# Minibinder design against nucleoid-associated protein KF743_08220

The target is the bacterial nucleoid-associated protein KF743_08220, and the binder is a 73-residue minibinder.

Target sequence: MKLPKNFGGQSMSGMMAQAQQAMERAKNLDAELANERFDIDKNGVKCTFNGLGELQALKIDPKMVDPDDLEMLEDMIVAAIKDGFAKATETRDSKVQEIMPNVPGLDKLGL

Starting binder sequence: RRNRRRRRRRRRKYLKKFKEAIKELKEAAKNSDNEDEKEEIKKFMIVLVKFFHTLFGGDPSEAEELEKIVEEQ

Predicted starting complex, target first:
């Protein structure tokens, strides 16, 4: 059985198989990201994140800390957390873009 | 902050594309004279909705929009 011409004449069974394969990849995406690690280093504040943007470790180099200016340290920690989330978000978006072209029908709609 | 806005724009773009795909599949099912073909198209639409939810399910209202389009007569 074939779909109408606006889907490129692909068989329904072939399109379903491709969609289910893409679904399996999508189901595993967050587990893959959870097992990835990366570091953000902001002036002696070193944060380790997983691919979901969850903070795994925080290490502060005491040589880079001014005890009379803890606000600077707090700002660097906030900046590092923001950068970690941004990088995790970019990574997930990139993997989504890898998955999306394999979904039948969507590439013909300009995805 | 900029990445959050870019992610929301990309998510909305994909939602629009999924809505368009669902609507074209519904039209194909409506124009089919084969009941087995209609059922297979319906199953495919359901897979697309679940796929969208799996990738973007942080906002259930978007998945609900797609489900409503699938369920409309």
């Amino acid at each position: 059985m074939k779909l109408p011409k606006n889907f490129g004449g692909q068989s329904m069974s072939g399109m379903m198989a491709q969609a289910q394969q893409a679904m399996e990849r999508a189901k595993n995406l967050d587990a893959e990201l959870a097992n990835e690690r990366f570091d953000i280093d902001k002036n002696g504040v070193k944060c380790t994140f997983n691919g979901l943007g969850e903070l795994q470790a925080l290490k502060i180099d005491p040589k880079m800390v001014d005890p009379d200016d803890l606000e600077m340290l707090e700002d660097m920690i906030v900046a590092a957390i923001k950068d970690g989330f941004a990088k995790a978000t970019e990574t997930r978006d990139s993997k989504v873009q890898e998955i999306m072209p394999n979904v039948p029908g969507l590439d013909k709609l300009g995805l | 902050r900029r990445n959050r806005r870019r992610r929301r724009r990309r998510r909305r773009k994909y939602l629009k594309k999924f809505k368009e795909a669902i609507k074209e599949l519904k039209e194909a099912a409506k124009n089919s004279d084969n009941e087995d073909e209609k059922e297979e198209i319906k199953k495919f639409m359901i897979v697309l909705v679940k796929f969208f939810h799996t990738l973007f399910g942080g906002d259930p209202s978007e998945a609900e929009e797609l489900e409503k389009i699938v369920e409309e007569q």

Structures and binding outcomes alike are computed, the latter by scoring modelled interfaces, and nothing here has been measured.

## Helices 1 and 2 against the target's helices

The first design pairs two edits, and Ala28Gly/Val47Pro is predicted to be strongly unfavorable for binding. In the starting binder, Ala28 on helix 1 sits against the target's Pro4, while Val47 on helix 2 lies against the target's Met16 and Ala19. With both edits in place, the model no longer settles on a reliable placement for either residue. A likely reason is that proline disrupts the helix that presents Val47 and its neighbors, although the pair does not separate its effect from that of glycine. The starting binder remains the running best.

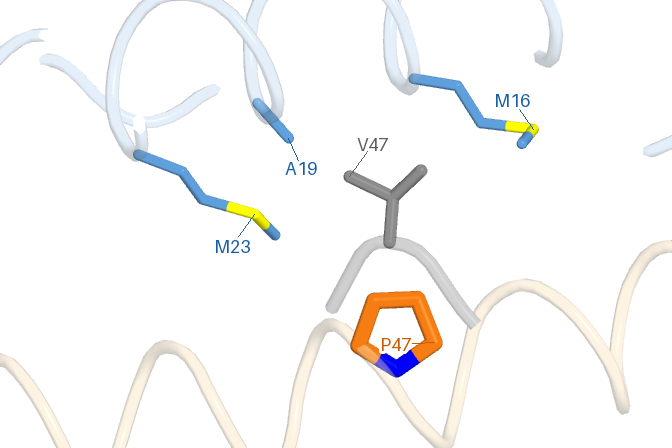
Close-up of Val47Pro near the target's Met16, Ala19 and Met23, with the old side chain in gray, the new one in orange and the target's residues in blue. The close-ups each come from a single predicted structure, whose polar contacts are dashed; the text goes by what most predictions agree on, which may be fewer bonds.

Binder with Glu40Ile/Thr54Ile: a weaker predicted hit than the running best. Both residues are on helix 2. Glu40 touches the target's Met1 and Met12, and isoleucine keeps both contacts. Thr54 rests on the target's Ala26 and Lys27, and isoleucine adds Met23. Elsewhere, the binder's Phe44 loses its contact with the target's Ala19. More greasy surface at these two positions therefore brings no predicted benefit, and the local contacts do not explain why. Neither edit is kept.

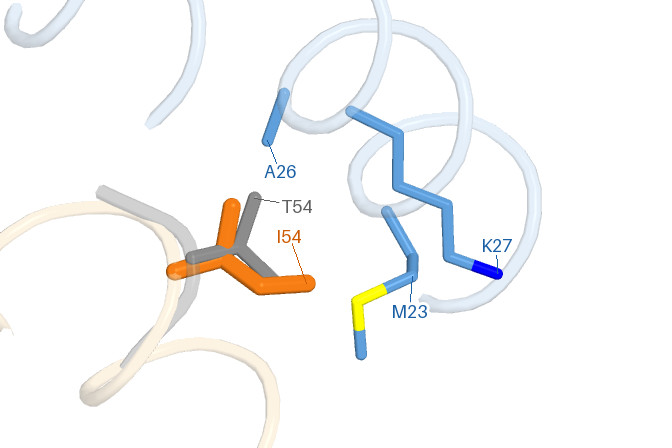
Close-up of Thr54Ile beside the target's Met23, Ala26 and Lys27.

Introduced into the binder, Phe56Asp gives a predicted affinity that is compromised. Phe56, near the end of helix 2, covers the target's Val96. Aspartate gives up that contact and only grazes the target's Arg92. Helix 1 loses ground too: Arg7 leaves Thr89, Tyr14 leaves Leu111 and Phe18 leaves Met100, while the binder's Lys50 picks up Met23. The probable cause is that a small, charged side chain cannot replace an aromatic ring against valine, even with an arginine nearby. Phe56 stays.

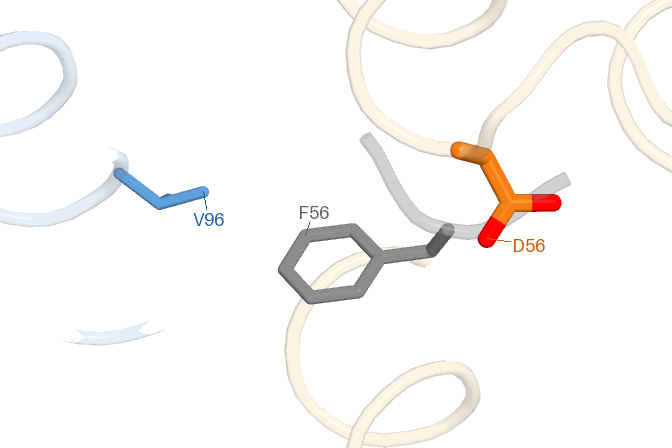
Close-up of Phe56Asp at the target's Val96.

Computed for Ile41Val/Leu48Tyr: essentially unaltered binding to the target. On helix 2, Ile41 lies against the target's Met12, and valine touches Met1 as well. Leu48 has only a marginal contact with the target's Val103. Tyrosine reaches Phe7 and Val103, and its side chain hydrogen-bonds to the backbone of Pro104. The binder's Ala28, meanwhile, loses Pro4. The new contacts look attractive, yet they do not raise the prediction, and the contacts alone do not say why. The running best is unchanged.

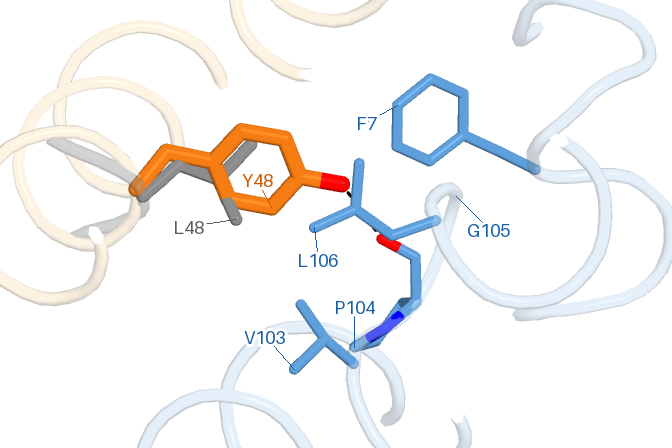
Close-up of Leu48Tyr among the target's Phe7, Val103, Pro104, Gly105 and Leu106.

## The middle of helix 1 and the phenylalanines of helix 2

The model suggests that Ala21Val leaves affinity for the target higher than before. Ala21 is on helix 1, where its short side chain makes only slight contact with the target's Phe7 and Leu109. Valine settles firmly against Phe7 and also meets Gly105 in the target's C-terminal loop. The gain plausibly comes from a slightly larger hydrophobic side chain filling space that alanine leaves open. This edit stands alone, so the predicted improvement can be assigned to it. Ala21Val is carried forward.

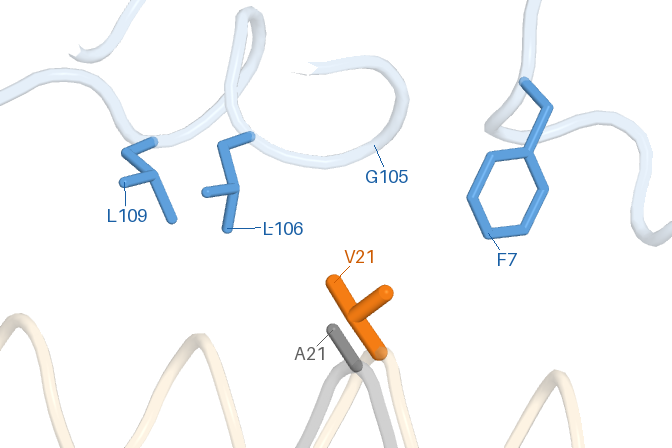
Close-up of Ala21Val by the target's Phe7, Gly105, Leu106 and Leu109.

The Phe44Ser/Phe51Lys substitution is predicted to reduce affinity for the target sharply. Both phenylalanines point from helix 2 into hydrophobic surroundings. Phe44 touches the target's Phe7, Met12, Met15, Met16, Ala19 and Pro104, and Phe51 touches Ala22, Met23, Ala26, Ile99, Met100 and Val103. With serine and lysine there, neither residue has a dependable modelled position. The likely problem is polarity: a small hydroxyl side chain and a charged one replace two large greasy ones. The two losses cannot be weighed separately. Both phenylalanines remain.

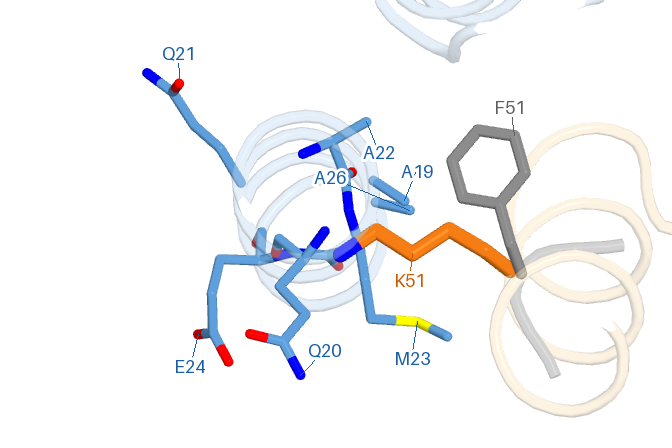
Close-up of Phe51Lys laid onto the earlier design's pose, near the target's Ala19, Gln20, Gln21, Ala22, Met23, Glu24 and Ala26.

Lys17His/Leu48Lys is predicted to be unfavorable for binding. Lys17, on helix 1, lies along the target's Leu109, whereas histidine turns up against Val103. On helix 2, Leu48 has its marginal contact with Val103, and lysine makes equally marginal ones with Ala19 and Pro101. The surroundings shift as well: the binder's Tyr14 loses Leu111, Val21 loses Gly105 and Phe44 loses Pro104, though Leu55 gains Ile99. One reading is that these edits loosen the binder's hold on the target's C-terminal loop, but the pair leaves open which edit is responsible. Neither is adopted.

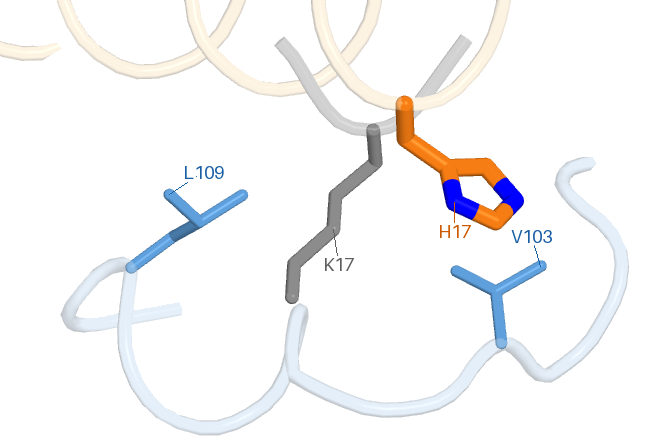
Close-up of Lys17His with the target's Val103 and Leu109.

## The end of helix 2 and the facing side of helix 1

Binder with Phe51Leu/Phe56Tyr: a stronger predicted hit than the running best. Leu51 keeps the target's Ala22, Met23 and Val103 but gives up Ala26, Ile99 and Met100. Tyr56 holds the same Val96 and Met100 contacts as the phenylalanine it replaces. On helix 1, Arg10 gains a hydrogen bond to the target's Gln97, and Tyr14 and Val21 move onto Leu106, while Tyr14 lets go of Leu111, Lys17 of Leu109 and Glu24 of Pro4. The improvement may reflect this resettling of helix 1 rather than any direct gain at the edited positions. Both edits join Ala21Val in the running best, with their individual shares unknown.

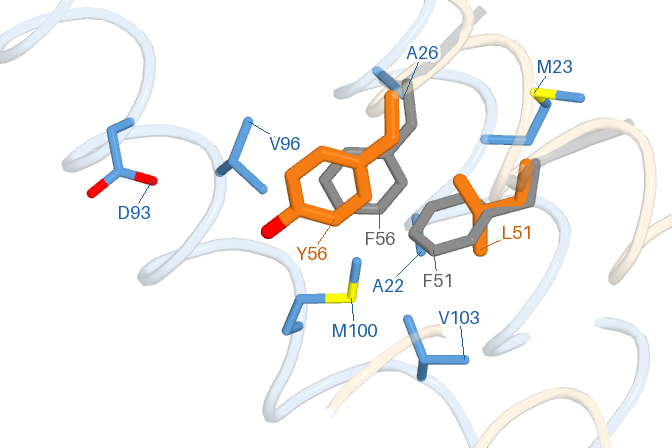
Close-up of Phe51Leu and Phe56Tyr around the target's Ala22, Met23, Ala26, Asp93, Val96, Met100 and Val103.

Introduced into the binder, Tyr14Gly/Glu20Pro gives a predicted affinity that is compromised. Both positions are on helix 1. Tyr14 covers the target's Met100 and Leu106, and Glu20 lies against Leu109; their replacements have no lasting contact with the target. The start of the helix suffers too, as Asn3 loses its hydrogen bond to Glu90 and Arg7 loses Thr89 and Asp93. The simplest inference is that glycine removes the aromatic side chain while proline strains the helix, though the two effects are not separated. The running best keeps Tyr14 and Glu20.

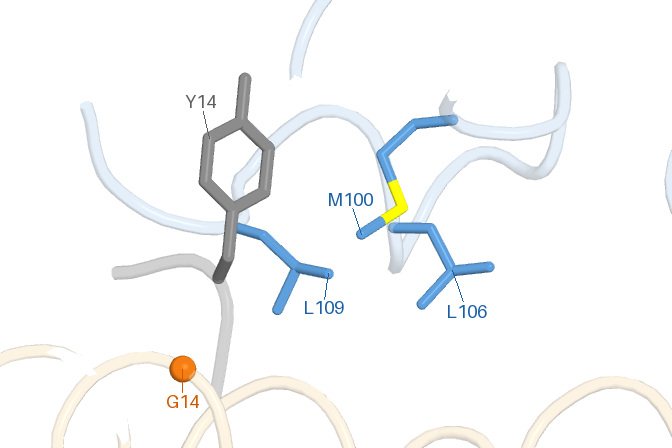
Close-up of Tyr14Gly near the target's Met100, Leu106 and Leu109.

Computed for Lys17Val/Thr54Val: weaker binding to the target. Lys17 touches the target's Leu111, while valine trades this for Leu106 and Leu109. Val54 keeps everything Thr54 has, namely contact with Ala26 and a hydrogen bond from its own backbone to the target's Arg92. Arg7 gains a salt bridge with Asp93, but Arg10 loses its hydrogen bond to Gln97, and Tyr14 and Val21 both lose Leu106. Isoleucine at position 54 also came with a weaker prediction, so the threonine hydroxyl may matter, although both tests included a second edit. Lys17 and Thr54 stay.

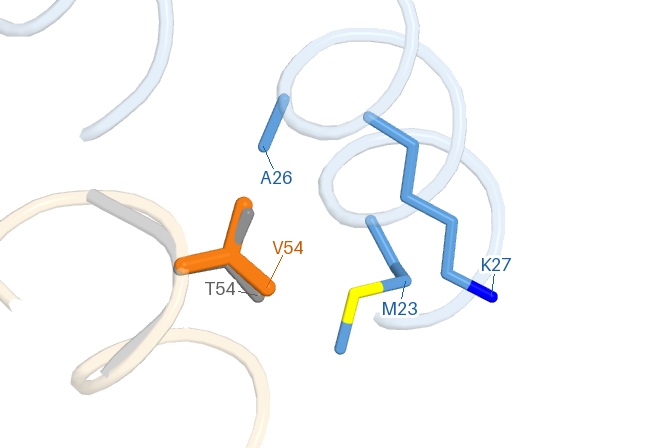
Close-up of Thr54Val beside the target's Met23, Ala26 and Lys27.

## The edge of helix 2, helix 3 and Phe18

The model suggests that Lys50Thr leaves affinity for the target about where it was. Lys50, on helix 2, just reaches the target's Met23, and threonine sits against it more closely. The contact is peripheral in both cases, which probably explains why exchanging a long charged side chain for a short polar one matters so little. Lysine is retained.

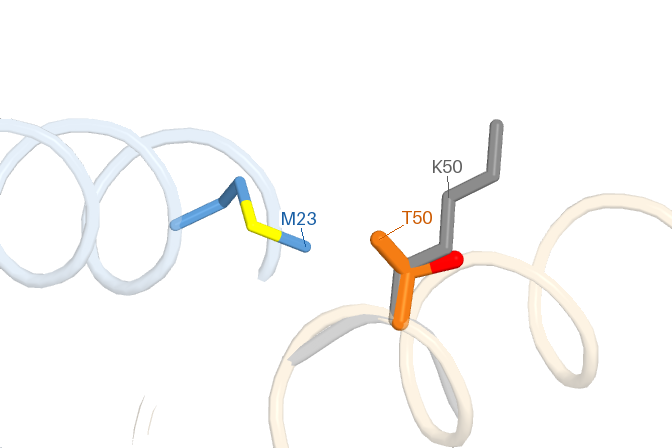
Close-up of Lys50Thr at the target's Met23.

The Ser61Lys substitution is predicted to be nearly neutral with respect to affinity for the target. Residue 61 is on helix 3 and has no steady contact with the target as serine or as lysine. The one recorded shift is distant, with the binder's Glu40 losing Met1. Position 61 is probably too far from the target for even a long, charged side chain to have much influence. Serine remains.

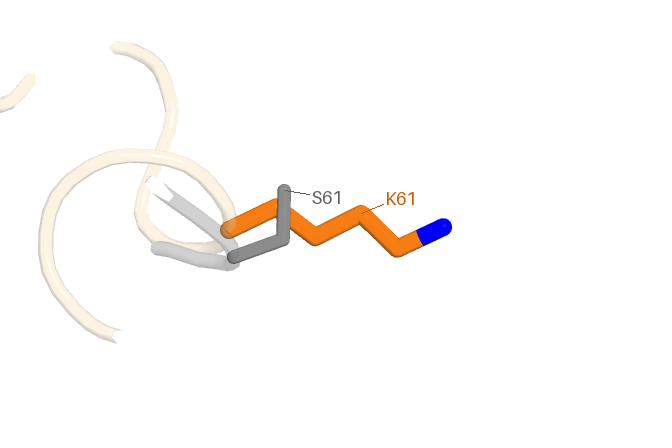
Close-up of Ser61Lys, with no target residue close enough to be drawn.

Phe18Leu/Glu67Leu is predicted to be favorable for binding. Phe18, on helix 1, contacts the target's Met100 and Leu106; leucine keeps only a light touch on Leu106. Residue 67, on helix 3, does not contact the target before or after. Around them, Tyr14 gains Leu109, Lys17 gains Leu106 and Glu24 gains Pro4, whereas Arg10 loses its hydrogen bond to Gln97 and Val21 loses Leu106 and Leu109. A smaller residue at 18 may let its neighbors sit closer to the loop, but the contacts do not settle the matter, and neither edit can be credited alone. Both are carried forward.

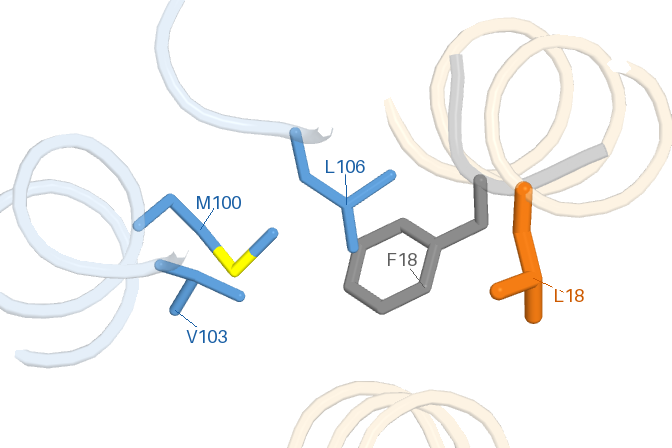
Close-up of Phe18Leu near the target's Met100, Val103 and Leu106.

## Phe44, residue 51 and the start of helix 1

Binder with Phe44Gln/Leu51Tyr: a far weaker predicted hit than the running best. Phe44 still spans the target's Phe7, Met12, Met15, Met16, Ala19 and Pro104, and Leu51 sits against Ala22, Met23 and Val103. After the edits, the model cannot place either side chain with confidence. Glutamine's polar end is probably a poor match for the methionines around position 44, while the part played by tyrosine at 51 remains unclear. Phe44 and Leu51 are kept.

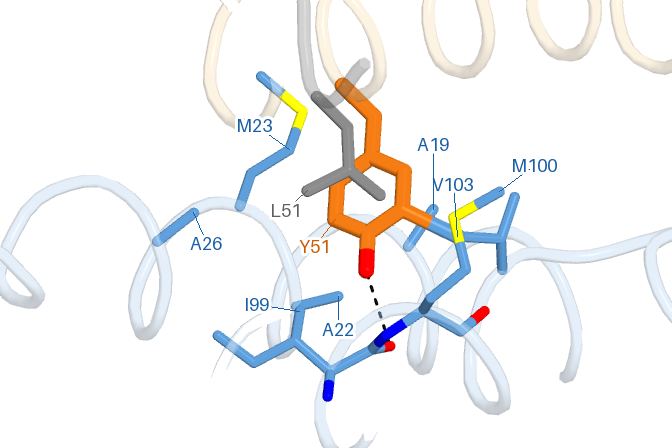
Close-up of Leu51Tyr among the target's Ala19, Ala22, Met23, Ala26, Ile99, Met100 and Val103.

Introduced into the binder, Arg5Pro/Arg7Gln gives a predicted affinity that is largely conserved. Both residues lie near the start of helix 1. Arg5 has no steady contact with the target, and neither does proline. Arg7 touches the target's Thr89 and Asp93; glutamine retains Asp93 only, while Arg10 regains its hydrogen bond to Gln97. The modest effect suggests that a polar, uncharged side chain is enough beside Asp93 when other arginines remain nearby. The arginines stay in the running best.

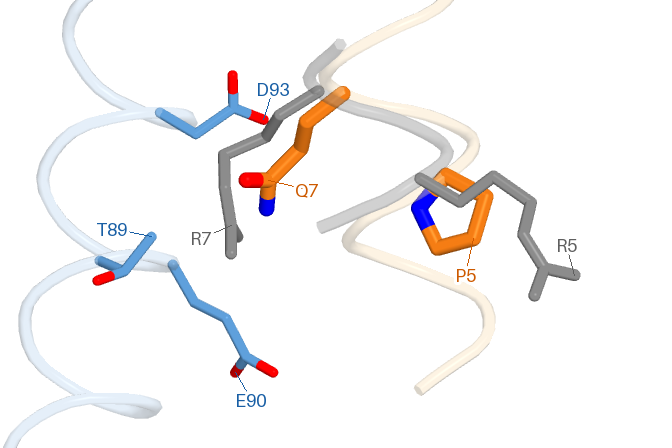
Close-up of Arg5Pro and Arg7Gln near the target's Thr89, Glu90 and Asp93.

Computed for Phe44Leu: weaker binding to the target. Leucine still touches the target's Met12, Met15 and Met16 but loses Phe7, Ala19 and Pro104. Val21 picks up Phe7 and Leu55 picks up Met100, while Glu24 loses Pro4. Since this edit stands alone, the result points to position 44 itself: leucine is hydrophobic but probably too small to span the surface that phenylalanine covers. Phe44 stays.

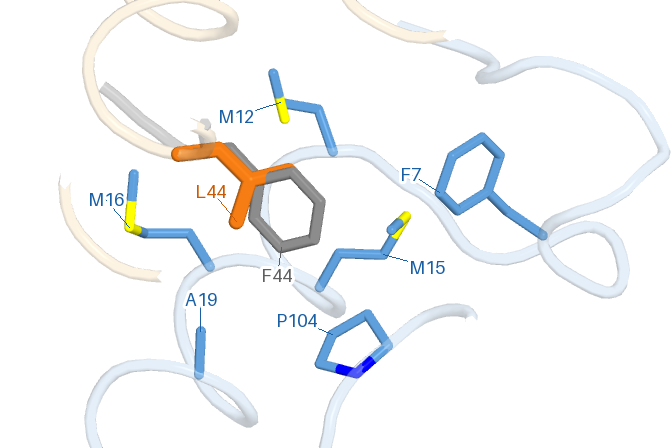
Close-up of Phe44Leu with the target's Phe7, Met12, Met15, Met16, Ala19 and Pro104.

## The final design

The overall best is the design carrying Ala21Val, Phe51Leu, Phe56Tyr, Phe18Leu and Glu67Leu. It is predicted to bind far better than the starting binder, and its modelled interface is confident.

Final binder sequence: RRNRRRRRRRRRKYLKKLKEVIKELKEAAKNSDNEDEKEEIKKFMIVLVKLFHTLYGGDPSEAEELLKIVEEQ

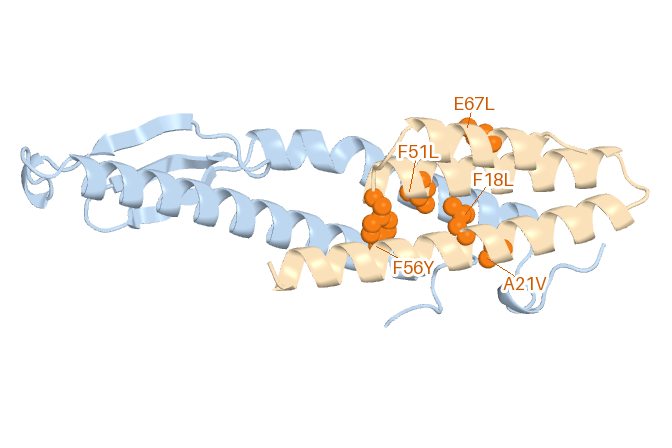
The whole final complex, with the target in pale blue, the binder in pale orange and the side chains that differ from the start as orange spheres.

## What this target wants from a binder

The predictions favor a hydrophobic face on helix 2, laid along the target's methionine-rich helices. Position 44 is the clearest case: it wants phenylalanine. Leucine alone weakens the prediction, and the designs with serine or glutamine there fare much worse, though each carries a second edit. Position 51 also sits in greasy surroundings, where leucine appears in a favorable pair and lysine and tyrosine in very poor ones. At 56 an aromatic residue suits Val96 and Met100, while aspartate alone is unfavorable. Threonine looks like the safer choice at 54, since isoleucine and valine both belong to weaker pairs.

On helix 1, a modest hydrophobic residue at 21 is the best-supported improvement, because valine was tested there by itself. Tyr14 and Lys17 both face the C-terminal loop and seem worth keeping, though their replacements were tested only in pairs. Leucine at 18 is acceptable in the company of Glu67Leu. Near the start of this helix, polar or positively charged residues suit the target's Glu90, Asp93 and Gln97, and no single arginine at 5 or 7 appears essential.

What the predictions advise against is polar or charged side chains among the methionines, and probably proline within the helices, since both pairs that place it deep in a helix do poorly. Positions 50 and 61 have little influence in the edits tried. Extra contacts are not a sufficient guide either: some designs gain them without any predicted benefit, while Phe51Leu and Phe18Leu each lose direct contacts within pairs that improve.